Antibody substitutions against a Pseudomonas colicin D domain

The target is a colicin D domain-containing protein from Pseudomonas, possibly just one domain of it: VALSFCGRPVYVMLSSPLDSGIFTRKQLLKKYQSHADDFGFAGRNANNTTLAEFRDKILEHLGLPSTIEKGVYHRYQGSKVFYNPDTNIVVVIKEDGMFLSGWYLEPGSKQEKNYFENEVL

The starting antibody Fv, numbered sequentially along each chain, is: VH: QVQLVQSGAEVKKPGASVKVSCKASGYTYTSDGFSWVRQAPGQGLEWMGWIDTYYGRTSYNQKLQGRVTMTTDTSTSTAYMELRSLRSDDTAVYYCARAKIFKYDIIAYWGQGTLVTVSS VL: DIVMTQSPDSLAVSLGERATINCKSSQSLLSNNKKRNVLTWYQQKPGQPPKLLIYWASRRASGVPDRFSGSGSGTDFTLTISSLQAEDVAVYYCQSGLGEPYTFGQGTKLEIK

This is the structural model for those sequences.
Amino acid sequence: VALSFCGRPVYVMLSSPLDSGIFTRKQLLKKYQSHADDFGFAGRNANNTTLAEFRDKILEHLGLPSTIEKGVYHRYQGSKVFYNPDTNIVVVIKEDGMFLSGWYLEPGSKQEKNYFENEVL
Amino acid sequence: QVQLVQSGAEVKKPGASVKVSCKASGYTYTSDGFSWVRQAPGQGLEWMGWIDTYYGRTSYNQKLQGRVTMTTDTSTSTAYMELRSLRSDDTAVYYCARAKIFKYDIIAYWGQGTLVTVSS
Amino acid sequence: DIVMTQSPDSLAVSLGERATINCKSSQSLLSNNKKRNVLTWYQQKPGQPPKLLIYWASRRASGVPDRFSGSGSGTDFTLTISSLQAEDVAVYYCQSGLGEPYTFGQGTKLEIK
Repeated sequence: VALSFCGRPVYVMLSSPLDSGIFTRKQLLKKYQSHADDFGFAGRNANNTTLAEFRDKILEHLGLPSTIEKGVYHRYQGSKVFYNPDTNIVVVIKEDGMFLSGWYLEPGSKQEKNYFENEVL
Repeated sequence: QVQLVQSGAEVKKPGASVKVSCKASGYTYTSDGFSWVRQAPGQGLEWMGWIDTYYGRTSYNQKLQGRVTMTTDTSTSTAYMELRSLRSDDTAVYYCARAKIFKYDIIAYWGQGTLVTVSS
Repeated sequence: DIVMTQSPDSLAVSLGERATINCKSSQSLLSNNKKRNVLTWYQQKPGQPPKLLIYWASRRASGVPDRFSGSGSGTDFTLTISSLQAEDVAVYYCQSGLGEPYTFGQGTKLEIK
């Protein structure tokens, strides 16, 4: 199944195992536990169902017309940041194209200011 | 600006069904979900469920599961809520609402409400 | 389901005075990763739909006047109107966002004394 990604096709398997496309189950679990409430999962424990839904929300973010590619994540050379100004959410894709992480940029935070000014997360 | 306009009031008999529409205008229809909340006369608010407009996923309040269906029509920017097997205690104002994107518990925009009266 | 209990059920406050509404949840509303108290406040003026006031316990929604503030953590939350104005006559609802269903308090009616 192909989904649009900032105007470009992204091949994903929406019903596939969690180790497919730009995702691994391991990375999804790790980032669910730290950031999933930014994507609407507050109060929901990690399991294969919620991890698949979390993956789908990341893909939705990447496919929204208002999501823009801007900047890099300082901890990962060559990374790409996909920011949505309507949600203030960022998703980070590594240089190799794999999903790294995503989170809500707190309005007024130091990270948000640095990102807007310098395009570095 | 985001605007939600709902269909008009309805009077129904017990056992019937009702389908309330909600037309969204303004930005981001495909990037937002719709929530439905009802309020019986003189009572508080009850969350009924939501529908994700991007994937079409739904989640319903379990008290209503089996009787409620939520759908969307992206081409017309319209959400629908159908409640079947109506009872007199379903008399309420039904609100469509849009949550903040990805935050279905934070209801940022509300329609004007649709009164559904269920009486014999 | 998380039970949300508001107090008082109603109150009357003089113009310009401080109004305080309390909300208690049957379990902690602190999210799993401990980032946020997932508690939302709504205002419903007579004859109108509800309007978002405060989310995540203390964040004012866009366009909400500075006189509205939210505080609290865990199971105990407070909505404060620092200087009551006539347009603040409404019923106020708190809501849990920690898992489905998203439950509301019974409401607190605020009137001008």

Every structure here is predicted, and every effect comes from comparing computed interfaces rather than from measurement.

We begin with VL Y55T, at a framework tyrosine that only grazes the target's Y104. The mutant comes out far behind the starting design, our baseline, in the prediction. Threonine makes no lasting target contact. So faint an original contact hardly explains the loss, though the ring may support neighboring loops.

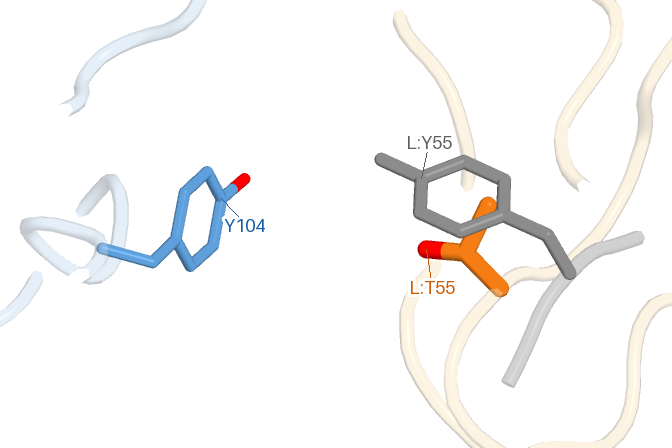
VL Y55T near the target's Y104, with the old side chain in gray, the new one in orange and target residues in blue. Dashes in these pictures mark polar contacts in a single prediction; the text goes by what most predictions agree on, which may be fewer bonds.

Next is VH Y54W in CDR-H2, where tyrosine rests against E60 on a target helix. This substitution is predicted to stabilize the complex. Tryptophan lies against the target's L64 and P65, while VH T30 and S31 gain hydrogen bonds to the target's S66. The broader ring probably suits the nonpolar surface just past the helix. VH W54 joins the baseline.

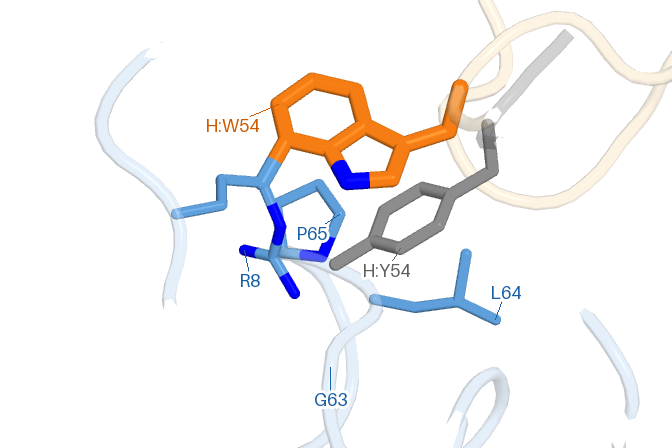
VH Y54W with the target's G63, L64 and P65, the old binder overlaid on the new pose.

In CDR-L3, VL L98T replaces a leucine lying against A42 and G43 in a target loop. The result is a large predicted loss. Threonine keeps only the G43 contact, and the antibody shifts. Alanine and glycine leave a surface with little side-chain bulk, which the longer, nonpolar leucine likely covers better.

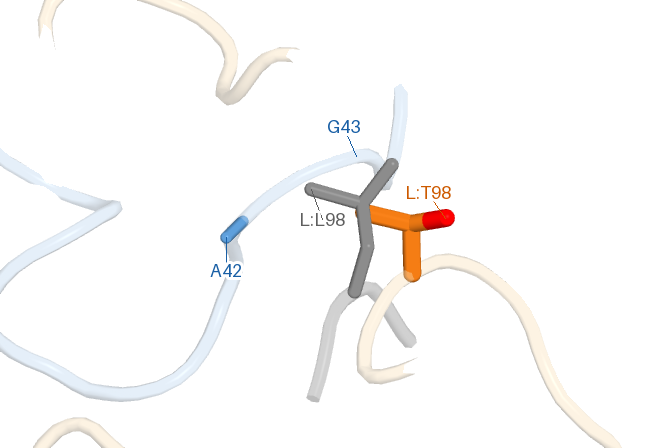
VL L98T beside the target's A42 and G43.

VL N33T takes us to CDR-L1. This asparagine touches the target's S34 and hydrogen-bonds to its backbone, while its own backbone bonds to the target's D37. The mutant falls well behind in the prediction. Threonine touches both residues and bonds to D37, but the bond to S34 is gone and the pose moves. Its shorter, branched side chain may not reproduce the geometry of the amide.

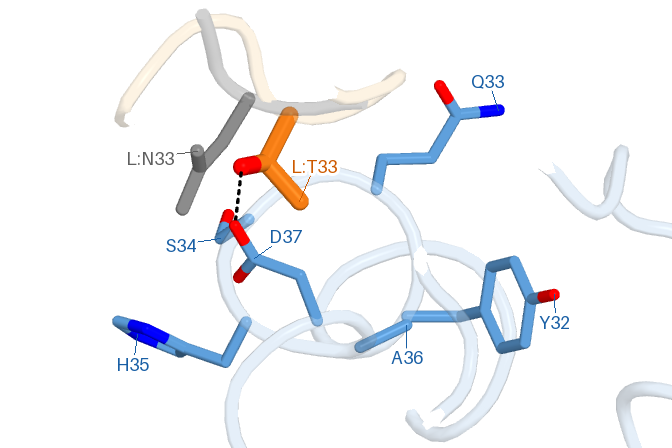
VL N33T with the target's S34, D37 and neighboring residues.

Now consider VH I101L in CDR-H3, where isoleucine brushes the target's E60, L64 and T87. The swap is predicted to destabilize the complex. Leucine settles against L64, but VH Y55 loses its own contact there, and VH T30 loses its bond to the target's S66. With size unchanged, the position of the branch may be what matters to the surrounding loops.

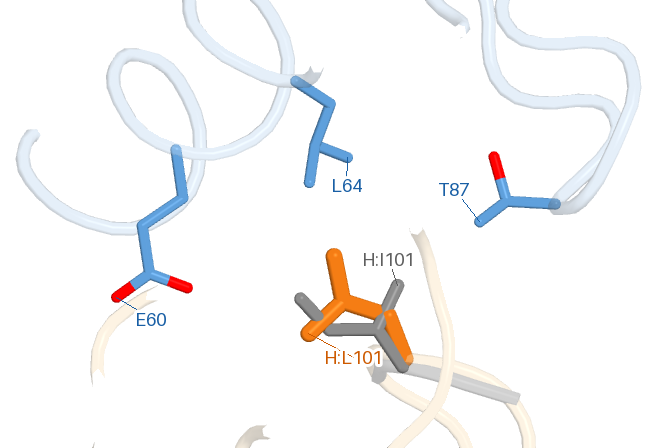
VH I101L among the target's E60, L64 and T87.

VH Y55K changes a CDR-H2 tyrosine that, in this baseline, lies against the target's E60 and L64 and hydrogen-bonds to the E60 backbone. We get a predicted loss. Lysine forms a salt bridge with the target's D56, and the antibody repositions. An exposed charge pair apparently does not repay the loss of a ring that can both pack and donate a hydrogen bond.

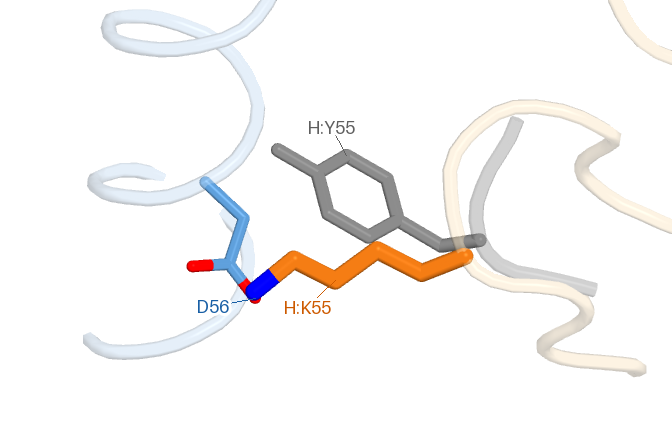
VH Y55K beside the target's D56, with the old binder superimposed on the new pose.

Back in CDR-L1, VL N32R replaces an asparagine that touches and hydrogen-bonds to the target's D37 and also bonds to the target backbone at F41, G43 and R44. The prediction puts this mutant far behind. Arginine retains only the bond from its own backbone to D37 and the bond to the R44 backbone. A compact amide can both donate and accept hydrogen bonds, and probably fits this loop in a way the long arginine cannot.

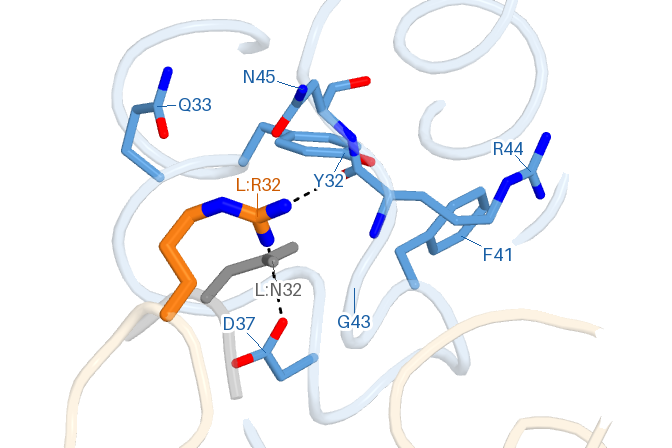
VL N32R with the target's D37, F41, G43 and R44.

With VH W54L, leucine takes the place of the tryptophan on the target's L64 and P65. This comes out behind the baseline in the prediction. Leucine touches the target's E60 instead, as the original tyrosine did, and the bonds from VH T30 and S31 to the target's S66 disappear. Being nonpolar seems insufficient here without the reach of the larger ring.

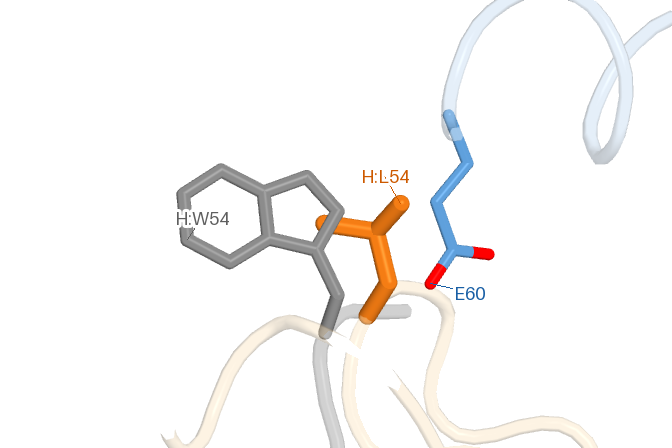
VH W54L next to the target's E60, with the old binder placed on the new pose.

VH W50F shrinks a CDR-H2 tryptophan that only skims the target's K57. The change is predicted to destabilize the complex. Phenylalanine has no stable target contact, the pose shifts, and VH R57 ends up near the target's R44, a like charge. The tryptophan may shape the binding surface from beneath, although its direct contacts leave the result unexplained.

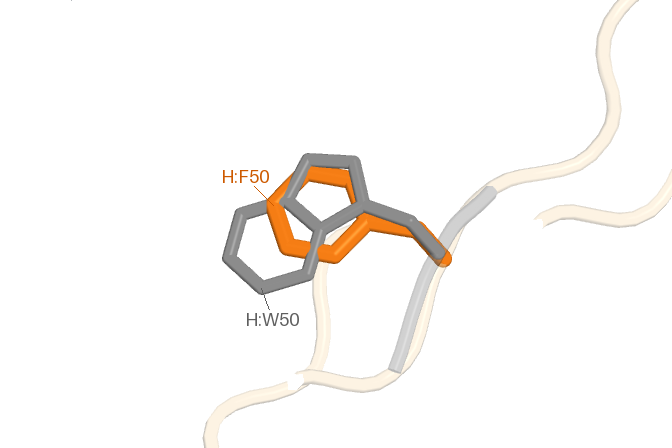
VH W50F, with the old binder overlaid on the new pose and no target residue near enough to be drawn.

In CDR-H3, VH K103F replaces a lysine that leans on the target's Y104. Here we see a predicted gain. Phenylalanine lies against the target's D38 and G40, and the antibody shifts so that VH D32 forms a salt bridge with the target's K57, while also approaching the like-charged E60. The flat ring may fit the surface around the glycine better than a flexible lysine does. The contacts of VH T30 and S31 with the target's P65 and S66 vanish, so they appear dispensable. The baseline now carries both VH W54 and VH F103.

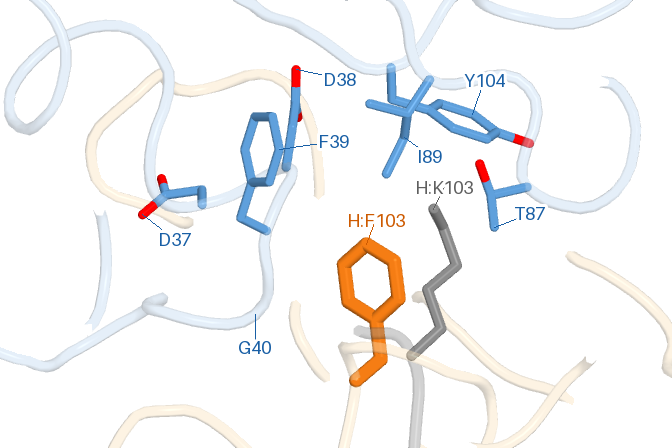
VH K103F with the target's D38, F39, G40 and Y104.

VH W54F tests the tryptophan in its new setting, against the target's E60, G63 and L64. The predicted loss is large. Phenylalanine touches the target's L3 and E60 but leaves G63 and L64, and VH I101 also loses L64. Tyrosine, leucine and phenylalanine have each trailed tryptophan, which suggests that this site rewards a broad ring able to cover the end of the helix.

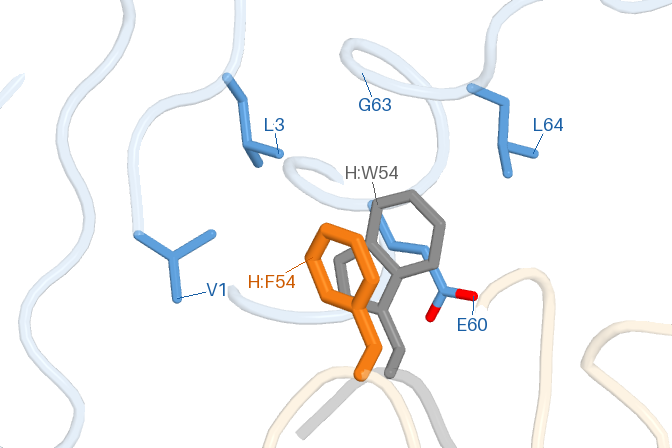
VH W54F with the target's L3, E60, G63 and L64.

In CDR-H1, VH D32F replaces the aspartate that pairs with the target's K57 and sits against E60. This mutant is predicted to destabilize the complex severely. Phenylalanine touches the target's D86 in a shifted pose, and VH Y104 loses its hydrogen bond to K57. The salt bridge is probably worth more than any relief from repulsion with E60, though the added bulk could also contribute.

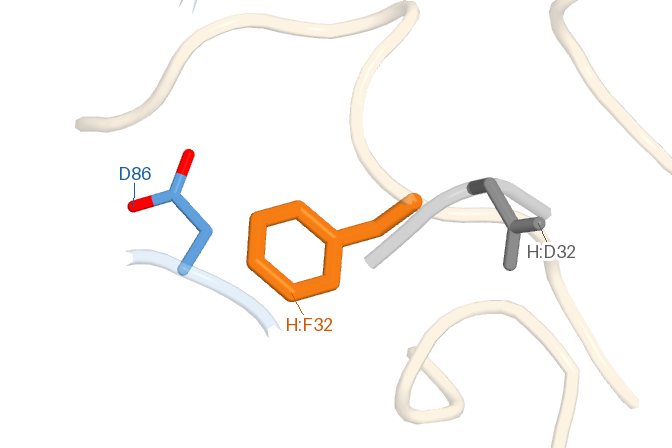
VH D32F near the target's D86, with the old binder superimposed on the new pose.

VL R36G removes the CDR-L1 side chain that forms a salt bridge with the target's D38. It lands far behind in the prediction. Glycine holds no target contact, the antibody moves, and VH D52 loses its salt bridge with the target's K57. This acidic patch likely favors a positive partner, and glycine may also loosen the loop.

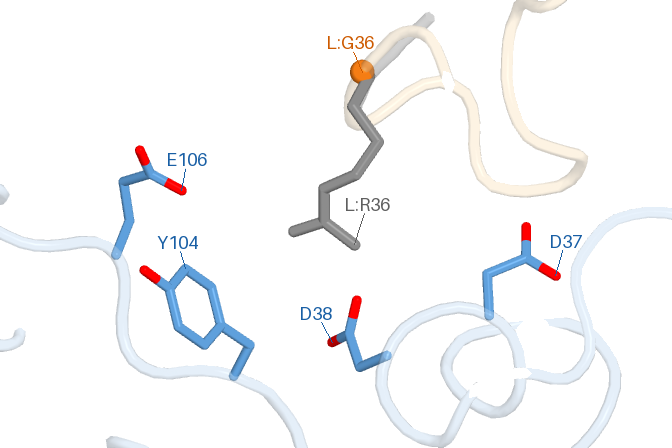
VL R36G with the target's D37, D38, Y104 and E106.

VH Y55R returns to the CDR-H2 tyrosine, which now rests on the target's D56 and hydrogen-bonds to its backbone. The outcome is a predicted loss. Arginine pairs with D56, but VH D52 loses the target's K57 and VH W54 loses the target's L64. As with lysine, a new salt bridge seems a poor trade for the ring and its backbone bond.

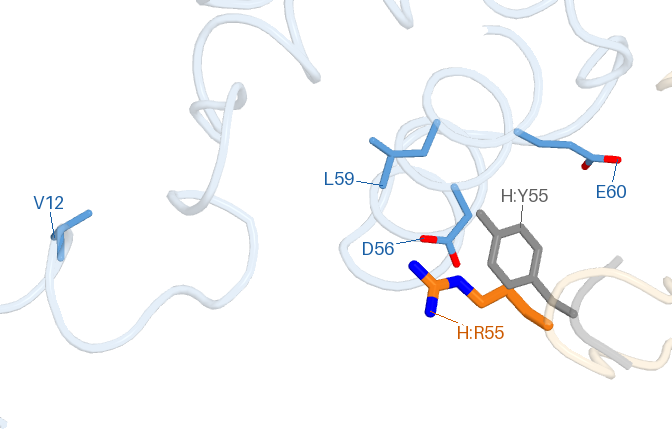
VH Y55R with the target's D56, L59 and E60.

VH Y55P puts proline in place of that same tyrosine on the target's D56. The complex is predicted to be much less stable. Proline hardly reaches D56, and both VH D32 and VH D52 lose their salt bridges to the target's K57. Lysine and arginine at least keep hold of the helix, whereas proline offers little reach and may distort CDR-H2.

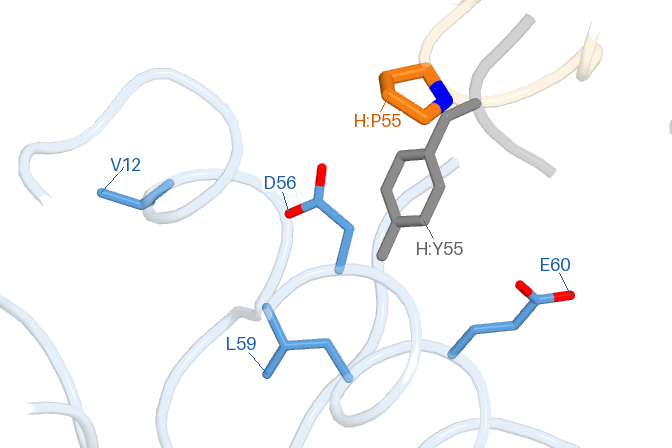
VH Y55P with the target's D56, L59 and E60.

Nearby, VH R57N replaces an arginine that lies against the target's E53 and forms a salt bridge with D56, despite the target's R55 close by. The prediction shows a large loss. Asparagine only brushes the target's E60, and VH D32 and Y104 both lose their bonds to the target's K57. Length and positive charge probably both help to engage this acidic face of the helix.

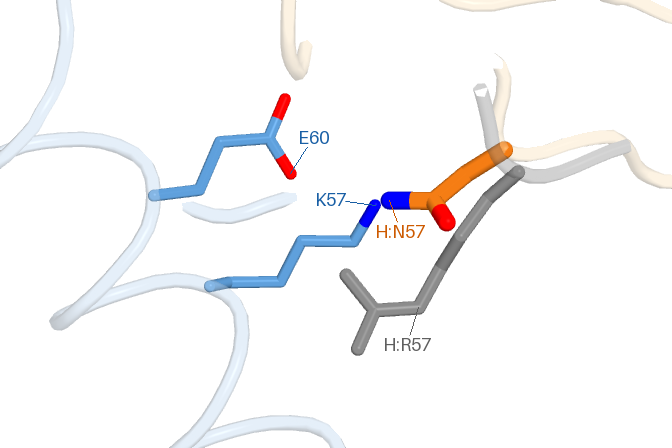
VH R57N near the target's K57 and E60, with the old binder placed on the new pose.

VH T30V changes a CDR-H1 threonine with no lasting target contact in this baseline. The mutant comes out behind in the prediction. Valine touches the target's D86, and VH Y55 picks up the target's L14. The added contacts do not explain the loss, though a nonpolar group beside an aspartate may be a poor match.

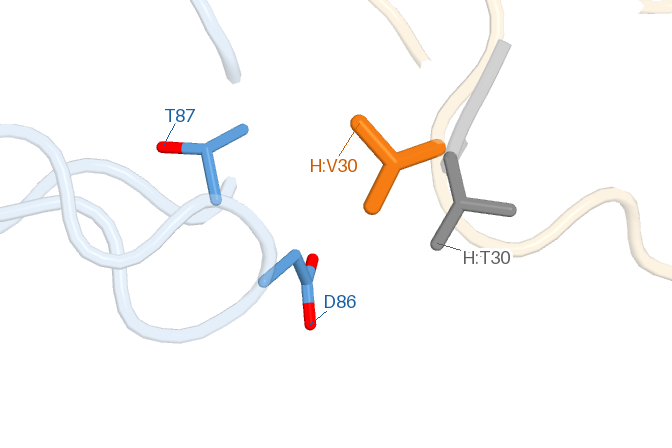
VH T30V beside the target's D86 and T87.

The best design overall carries VH Y54W and VH K103F. It comes out far ahead of the start in the prediction, with a confidently modelled interface: VH: QVQLVQSGAEVKKPGASVKVSCKASGYTYTSDGFSWVRQAPGQGLEWMGWIDTWYGRTSYNQKLQGRVTMTTDTSTSTAYMELRSLRSDDTAVYYCARAKIFFYDIIAYWGQGTLVTVSS VL: DIVMTQSPDSLAVSLGERATINCKSSQSLLSNNKKRNVLTWYQQKPGQPPKLLIYWASRRASGVPDRFSGSGSGTDFTLTISSLQAEDVAVYYCQSGLGEPYTFGQGTKLEIK

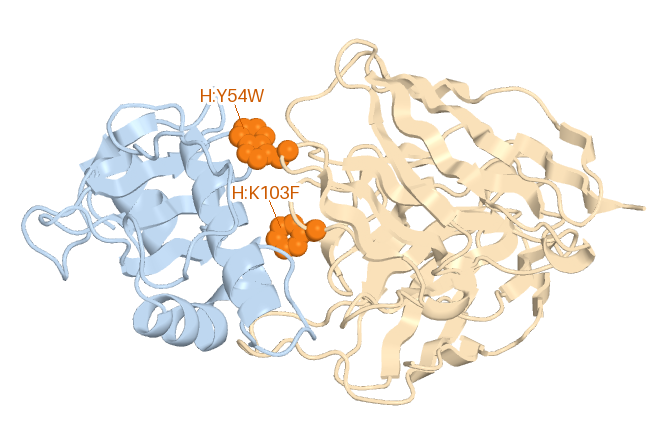
The final complex, with the target in pale blue, the antibody in pale orange and the side chains that differ from the start as orange spheres.

So what does this target want? Along its helix from E53 to G63, the predictions favor aromatic packing together with matched charges. That means tryptophan at VH 54 over the target's E60, G63 and L64, tyrosine at VH 55 and arginine at VH 57 on the target's D56, and aspartate at VH 32 facing the target's K57. In CDR-H3, they favor isoleucine at VH 101 and phenylalanine at VH 103, the latter on the target's D38 and G40. VH D52 also pairs with the target's K57, and VH F102 nestles among the target's F39, K57, E60, H61 and I89, but neither has been varied.

Around the target's D37 and D38, the predictions favor compact, hydrogen-bonding asparagines at VL 32 and 33 and a positive arginine at VL 36. Over the target's A42 and G43, they favor leucine at VL 98.

They disfavor smaller side chains at VH 54, a positive charge or proline at VH 55, and removal of the salt bridges at VH 32, VH 57 or VL 36. They also argue for keeping VL Y55, VH W50 and VH T30, where even residues that make little target contact are predicted to be costly to replace.